Sequence variants of a minibinder against the NLRX1 LRRCT domain

The target was the LRRCT domain of human NLR family member X1 (NLRX1).

Target sequence: VSEYWSVILSEVQRNLNSWDRARVQRHLELLLRDLEDSRGATLNPWRKAQLLRVEGEVRALLEQL

Starting binder sequence: SDPEELLRALARILRRYPASSEAKRLLAARLLLLYVLEGEGEPSRVDARAIASGEPEEKIRGLRELRKYASERGRRIIDEVIEEIERQ

The two are predicted to dock like this:
Amino acid sequence: VSEYWSVILSEVQRNLNSWDRARVQRHLELLLRDLEDSRGATLNPWRKAQLLRVEGEVRALLEQL
Amino acid sequence: SDPEELLRALARILRRYPASSEAKRLLAARLLLLYVLEGEGEPSRVDARAIASGEPEEKIRGLRELRKYASERGRRIIDEVIEEIERQ
């Protein structure tokens, strides 16, 4: 069973040449904010650790922009 | 910057985490927003948390709200995502 994110990824790939660096950065910054908020709201240490790992990966992507 | 390298990095993140992961759902929601909100729209106006919800009904409600601000291309993508959710 395919997950809906594969639909999203496929459409992003089809439109790579229309990406604007500033726009991508803005959306990744909002993502980072959402991840941080979720980490602050949960009491589950497994979920906190998972969120923290993804936050690190998003920060690394932002540094590459 | 290399858009293909960025896409590969994002794909790697999405593949590493299980479908139940809130982080994966938030990332997927933000990718959808990036793609369907054209131009100068304020990206924080749409509730990414609803779209990232693990509950299909809440996710579909968020997608329908997003649809109001999307381009024609964006609306087609949103409809495909809703259809995929409904098949499950």

All structures and changes in binding were predicted computationally, and none was confirmed by measurement.

Variant 1 introduced Leu10Tyr into helix 1 of the starting binder, the first template. The predicted result was poorer binding. The mutation put a larger aromatic side chain in place of an aliphatic one, but neither binder could be placed reliably on the target, so contacts did not explain the decline. The template was kept.

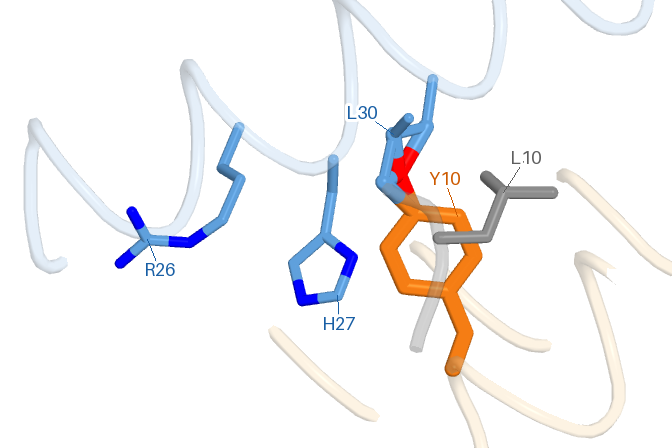
Leu10Tyr near target Arg26, His27 and Leu30, with the old binder superimposed on the new pose, the old side chain in gray, the new one in orange and target residues in blue. Here and below, any dashes link polar atoms that lie close in one sampled model; the text goes by what most predictions agree on, which may be fewer bonds.

Variant 2 changed the binder by Leu33His + Ala48Tyr + Arg49His, the first in helix 2 and the others in helix 3. No net effect on binding was predicted. The binding mode remained uncertain, leaving no contacts to compare, and the mutations were not retained.

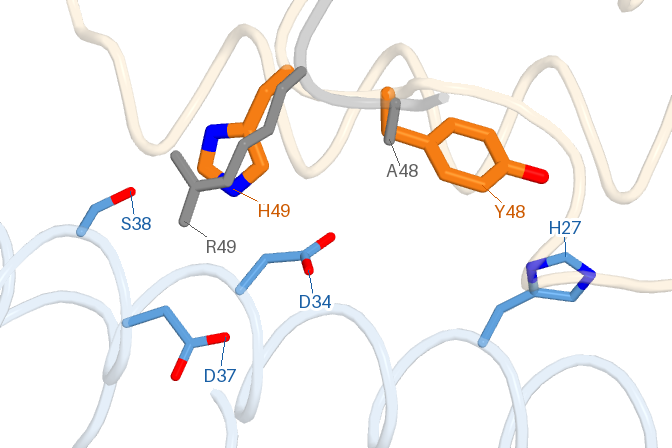
Ala48Tyr + Arg49His with target His27, Asp34, Asp37 and Ser38.

Variant 3, carrying Ser21Asn in the loop before helix 2, was expected to come out ahead of the template. The binder now took up a defined position on the target. Its Asn21 only grazed target Gln50, however, which seemed too little to explain the improvement. This variant became the template.

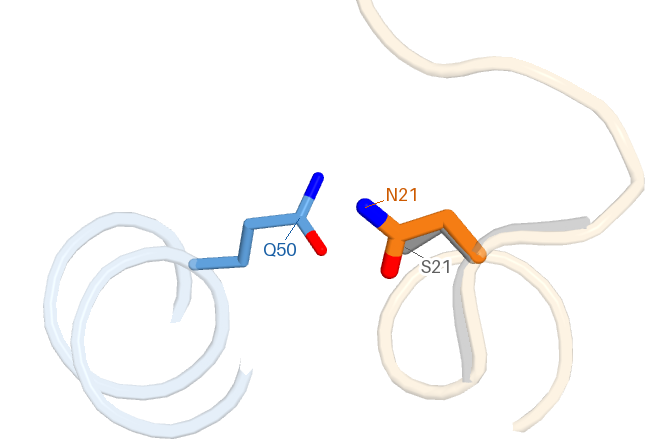
Ser21Asn with target Gln50.

Variant 4 combined Leu7Trp + Leu14Ile + Glu80Trp, the first two in helix 1 and the last in helix 5. On balance, predicted binding was unaffected. Binder Leu7 had rested against target Val12, Gln13 and Leu16, and Trp7 kept only Gln13 and Leu16. Ile14 met target Trp5 and Leu9 as the leucine had. Trp80 removed a negative charge from beside target Glu11, stayed against target Val7 and also reached Glu3 and Tyr4. Elsewhere, gains such as a hydrogen bond from the binder Gly39 backbone to target Arg23 came with losses such as that between binder Tyr17 and target Glu57. These changes may have cancelled out, and the template was kept.

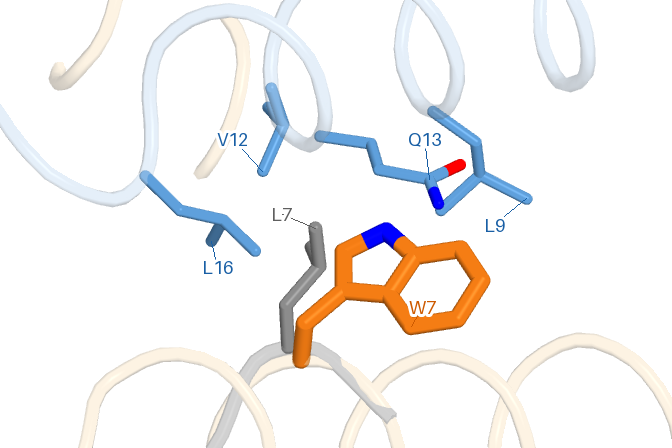
Leu7Trp with target Leu9, Val12, Gln13 and Leu16.

Variant 5 altered helices 2 and 5 by Arg30Ala + Leu34Ala + Arg73Glu. A severe impairment of predicted binding followed, and the complex could no longer be modelled with confidence. In the template, binder Arg30 had formed a salt bridge with target Asp34 while lying against target Leu30 and Leu31. Binder Leu34 had nestled among target Trp19, Arg23, Val24 and His27, and binder Arg73 had hydrogen-bonded to target Asn15. Alanine was probably too small to replace the lost packing and could not form the salt bridge, while Glu73 may have been repelled by target Glu11. These effects could not be separated, and the variant was discarded.

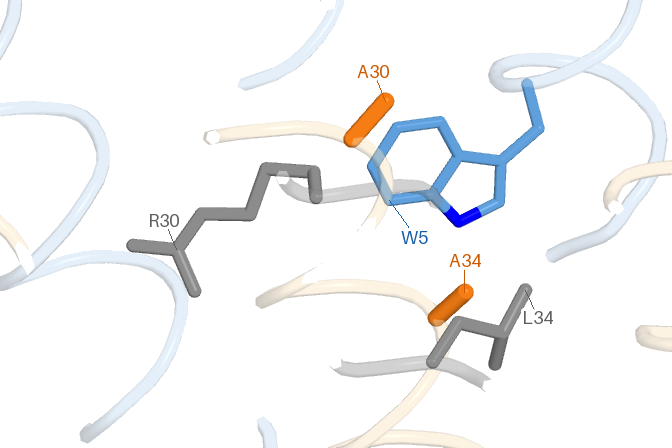
Arg30Ala + Leu34Ala with target Trp5, the old binder superimposed on the new pose.

Variant 6, with Leu32Val + Ser44Met, was expected to fall far behind the template. Leu32, in binder helix 2, had contacted target Ile8, whereas the binder's loop residue Ser44 had merely brushed target Leu30. The variant had no dependable binding mode. Valine, being shorter and less favorable in a helix, may have weakened the Ile8 contact, although the bulkier Met44 could also have interfered. Neither mutation was kept.

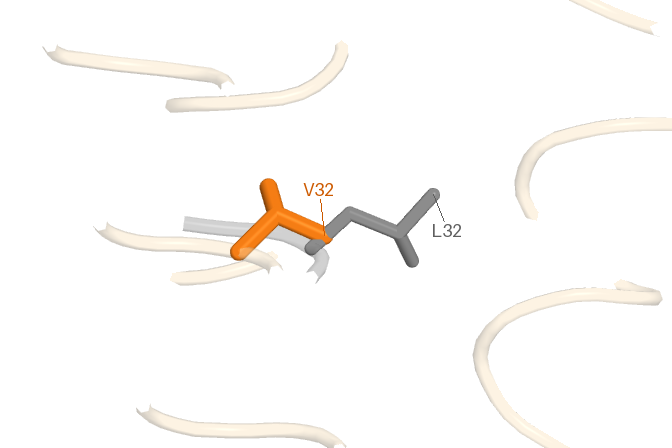
Close-up of Leu32Val in the binder.

Variant 7 carried Leu14Ser + Arg30Ser in helices 1 and 2. The overall prediction was much poorer binding, with no reliable placement on the target. Binder Leu14 had covered target Trp5 and Leu9, a hydrophobic patch ill suited to a small polar serine. Ser30 had neither the reach nor the charge with which arginine had engaged target Leu30, Leu31 and Asp34. Either loss could have been responsible, and the template was unchanged.

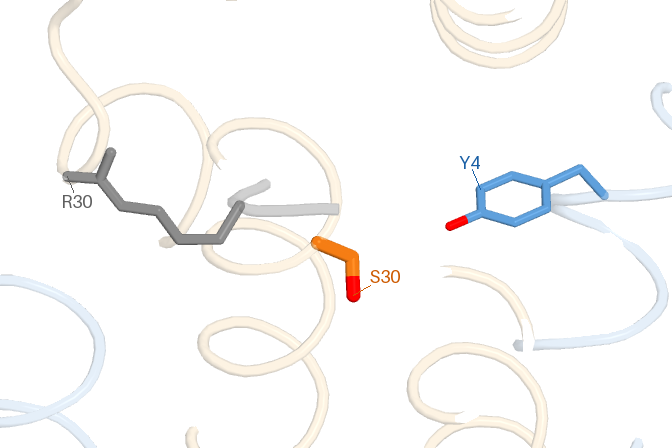
Arg30Ser with target Tyr4, the old binder superimposed on the new pose.

Variant 8 modified the binder by Ala19Ser + Arg30Ala + Gly39Pro. Computed binding was strongly impaired, and the arrangement of the complex became uncertain. The binder's loop residues Ala19 and Gly39 had made only glancing contact with target Glu3 and Arg23, respectively. Loss of the Arg30 salt bridge and packing was therefore the likeliest cause, though it was not tested alone. The variant was set aside.

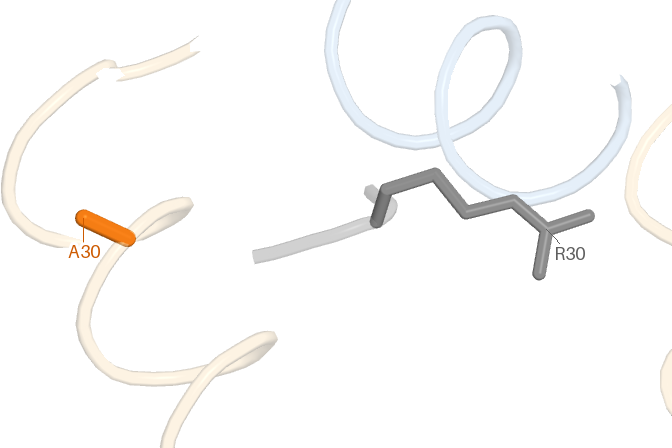
Arg30Ala, with the old binder superimposed on the new pose.

Variant 9, bearing Tyr35Met + Glu80Arg in helices 2 and 5, was predicted to finish far ahead of the template. Binder Tyr35 had lain against target Glu11, Val12 and Asn15, with a hydrogen bond to Asn15. The flexible, nonpolar Met35 gave up Asn15, kept Glu11 and Val12 and added target Ile8. Binder Arg80 preserved the contact with target Val7 and replaced a like-charge pairing at target Glu11 with a salt bridge, although it lay near target Arg14. Binder Arg73 also gained a salt bridge to Glu11. Better charge matching and closer hydrophobic packing may both have contributed. This variant became the template.

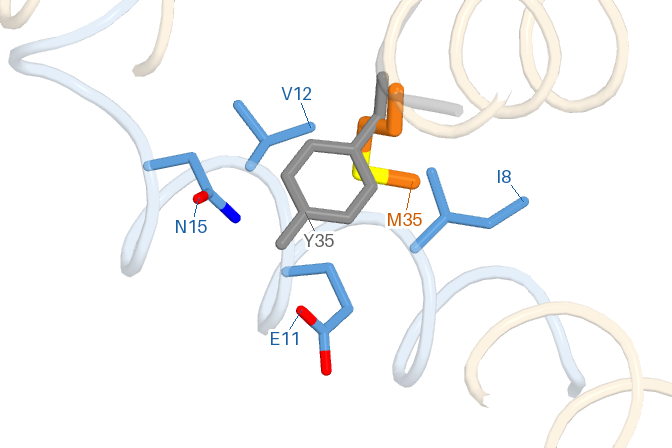
Tyr35Met with target Ile8, Glu11, Val12 and Asn15.

Variant 10 contained Leu31Val + Gln88Phe. The computed outcome was much poorer binding, without a trustworthy model of the complex. Leu31, in binder helix 2, had leaned on target Ile8, and the binder's C-terminal Gln88 had hydrogen-bonded to the backbone of target Ser2. A phenylalanine side chain could not supply that bond, and valine again shortened a side chain facing Ile8. The parallel with variant 6 suggested that this packing mattered, but did not prove it. Both mutations were dropped.

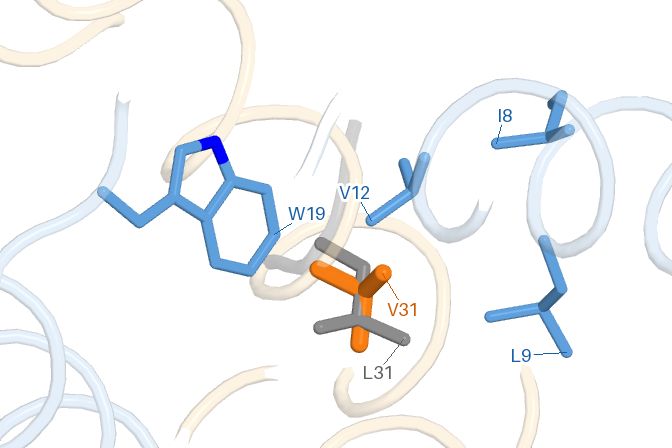
Leu31Val with target Ile8, Leu9, Val12 and Trp19.

Variant 11 changed the binder's N terminus and the loop after helix 2 by Ser1Met + Gly39Pro + Gly41Val. An enhancement of predicted binding followed. Binder Ser1 had made a backbone hydrogen bond to target Arg21, whereas Met1 settled against target Leu61 and Gln64. Binder Pro39 formed a backbone hydrogen bond to target Arg23, which glycine had scarcely reached, while the corresponding bond from binder Leu34 disappeared. Val41 lightly touched the same arginine, where glycine had made no stable contact. Added packing and a stiffer loop were both plausible explanations, and all three mutations entered the template.

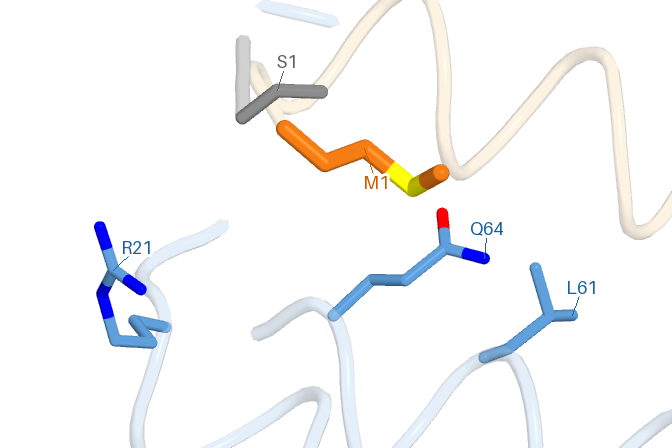
Ser1Met with target Arg21, Leu61 and Gln64.

Variant 12, with Glu22Arg + Arg30Ala + Leu34Ala in helix 2, was expected to trail the template by a wide margin. No well-defined complex was obtained. Binder Glu22 had formed a hydrogen bond with target Ser38 and a salt bridge with target Arg47, which an arginine would tend to repel. The alanines again removed the side chains that had engaged target Asp34 and the patch around target Trp19 and Val24, and may have sufficed for the decline. The template was retained.

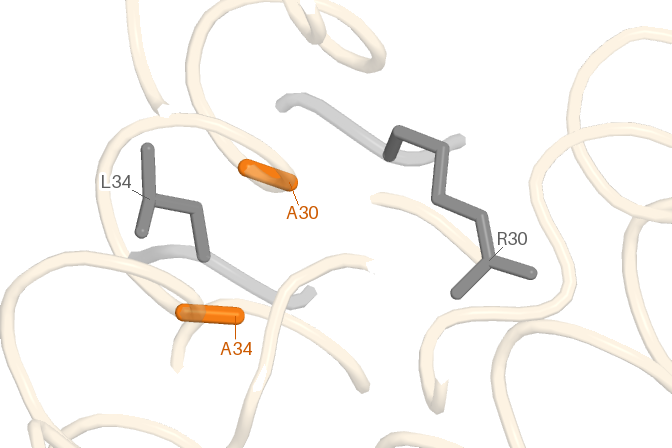
Arg30Ala + Leu34Ala, with the old binder superimposed on the new pose.

Variant 13 placed Glu22Pro at the start of helix 2. Overall, modelled binding was about the same. Proline lost the hydrogen bond and salt bridge and only skimmed target Ser38, Arg47 and Leu51. Elsewhere, binder Met1 gained a backbone hydrogen bond with target Gln64, and binder Pro3 and Arg15 reached target Trp19 and Trp5, respectively, while binder Glu4 and Leu6 lost packing. The polar contacts of Glu22 thus appeared dispensable or replaceable, and proline is generally tolerated in the first turn of a helix. The mutation was not adopted.

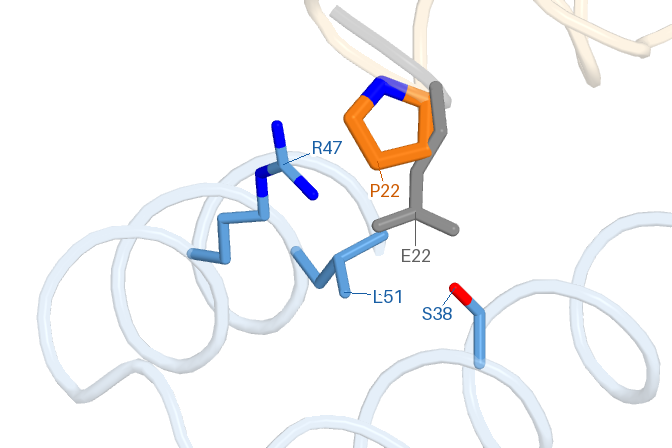
Glu22Pro with target Ser38, Arg47 and Leu51.

Variant 14 altered two loop positions by Asp2Ser + Asn21Ser. No net effect on computed binding followed. Binder position 2 had no persistent target contact in either form, and Ser21 lost the marginal contact with target Gln50. Among other shifts, binder Arg12 gained a salt bridge to target Glu57 and binder Leu6 parted from target Leu65. Asn21, helpful in variant 3, therefore seemed unnecessary in this background, for reasons the contacts did not reveal. The template was kept.

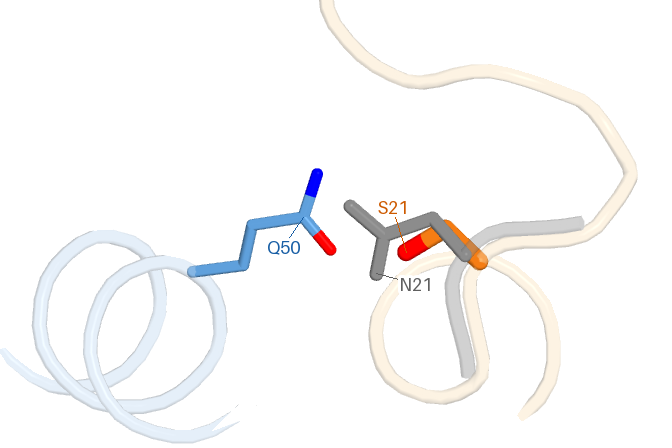
Asn21Ser with target Gln50.

The best design overall was variant 11, which differed from the start by Ser1Met + Ser21Asn + Tyr35Met + Gly39Pro + Gly41Val + Glu80Arg. It was predicted to bind far better than the starting binder, and its interface was modelled with moderate confidence.

Final binder sequence: MDPEELLRALARILRRYPASNEAKRLLAARLLLLMVLEPEVEPSRVDARAIASGEPEEKIRGLRELRKYASERGRRIIDRVIEEIERQ

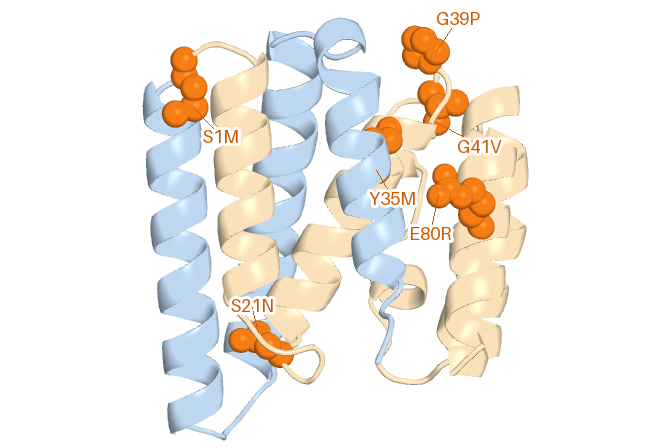
The final complex, with the target in pale blue, the binder in pale orange and the side chains that differ from the start as orange spheres.

Taken together, the predictions favored a binder with long hydrophobic side chains and well-placed positive charges. On helix 2, these were Leu31, Leu32 and Met35 around target Ile8, Leu34 against target Trp19, Val24 and His27, and Arg30 paired with target Asp34. Binder Leu14 covered target Leu9, and binder Arg73 and Arg80 complemented target Glu11. Binder Met1 against target Leu61 was favored jointly with Pro39 and Val41 near target Arg23, while binder positions 7 and 22 tolerated tryptophan and proline, respectively. The changes to avoid, all inferred from combined mutations, were small side chains at binder positions 14, 30 and 34, valine at 31 or 32, acidic residues facing target Glu11, and possibly methionine at 44, arginine at 22 and phenylalanine at 88.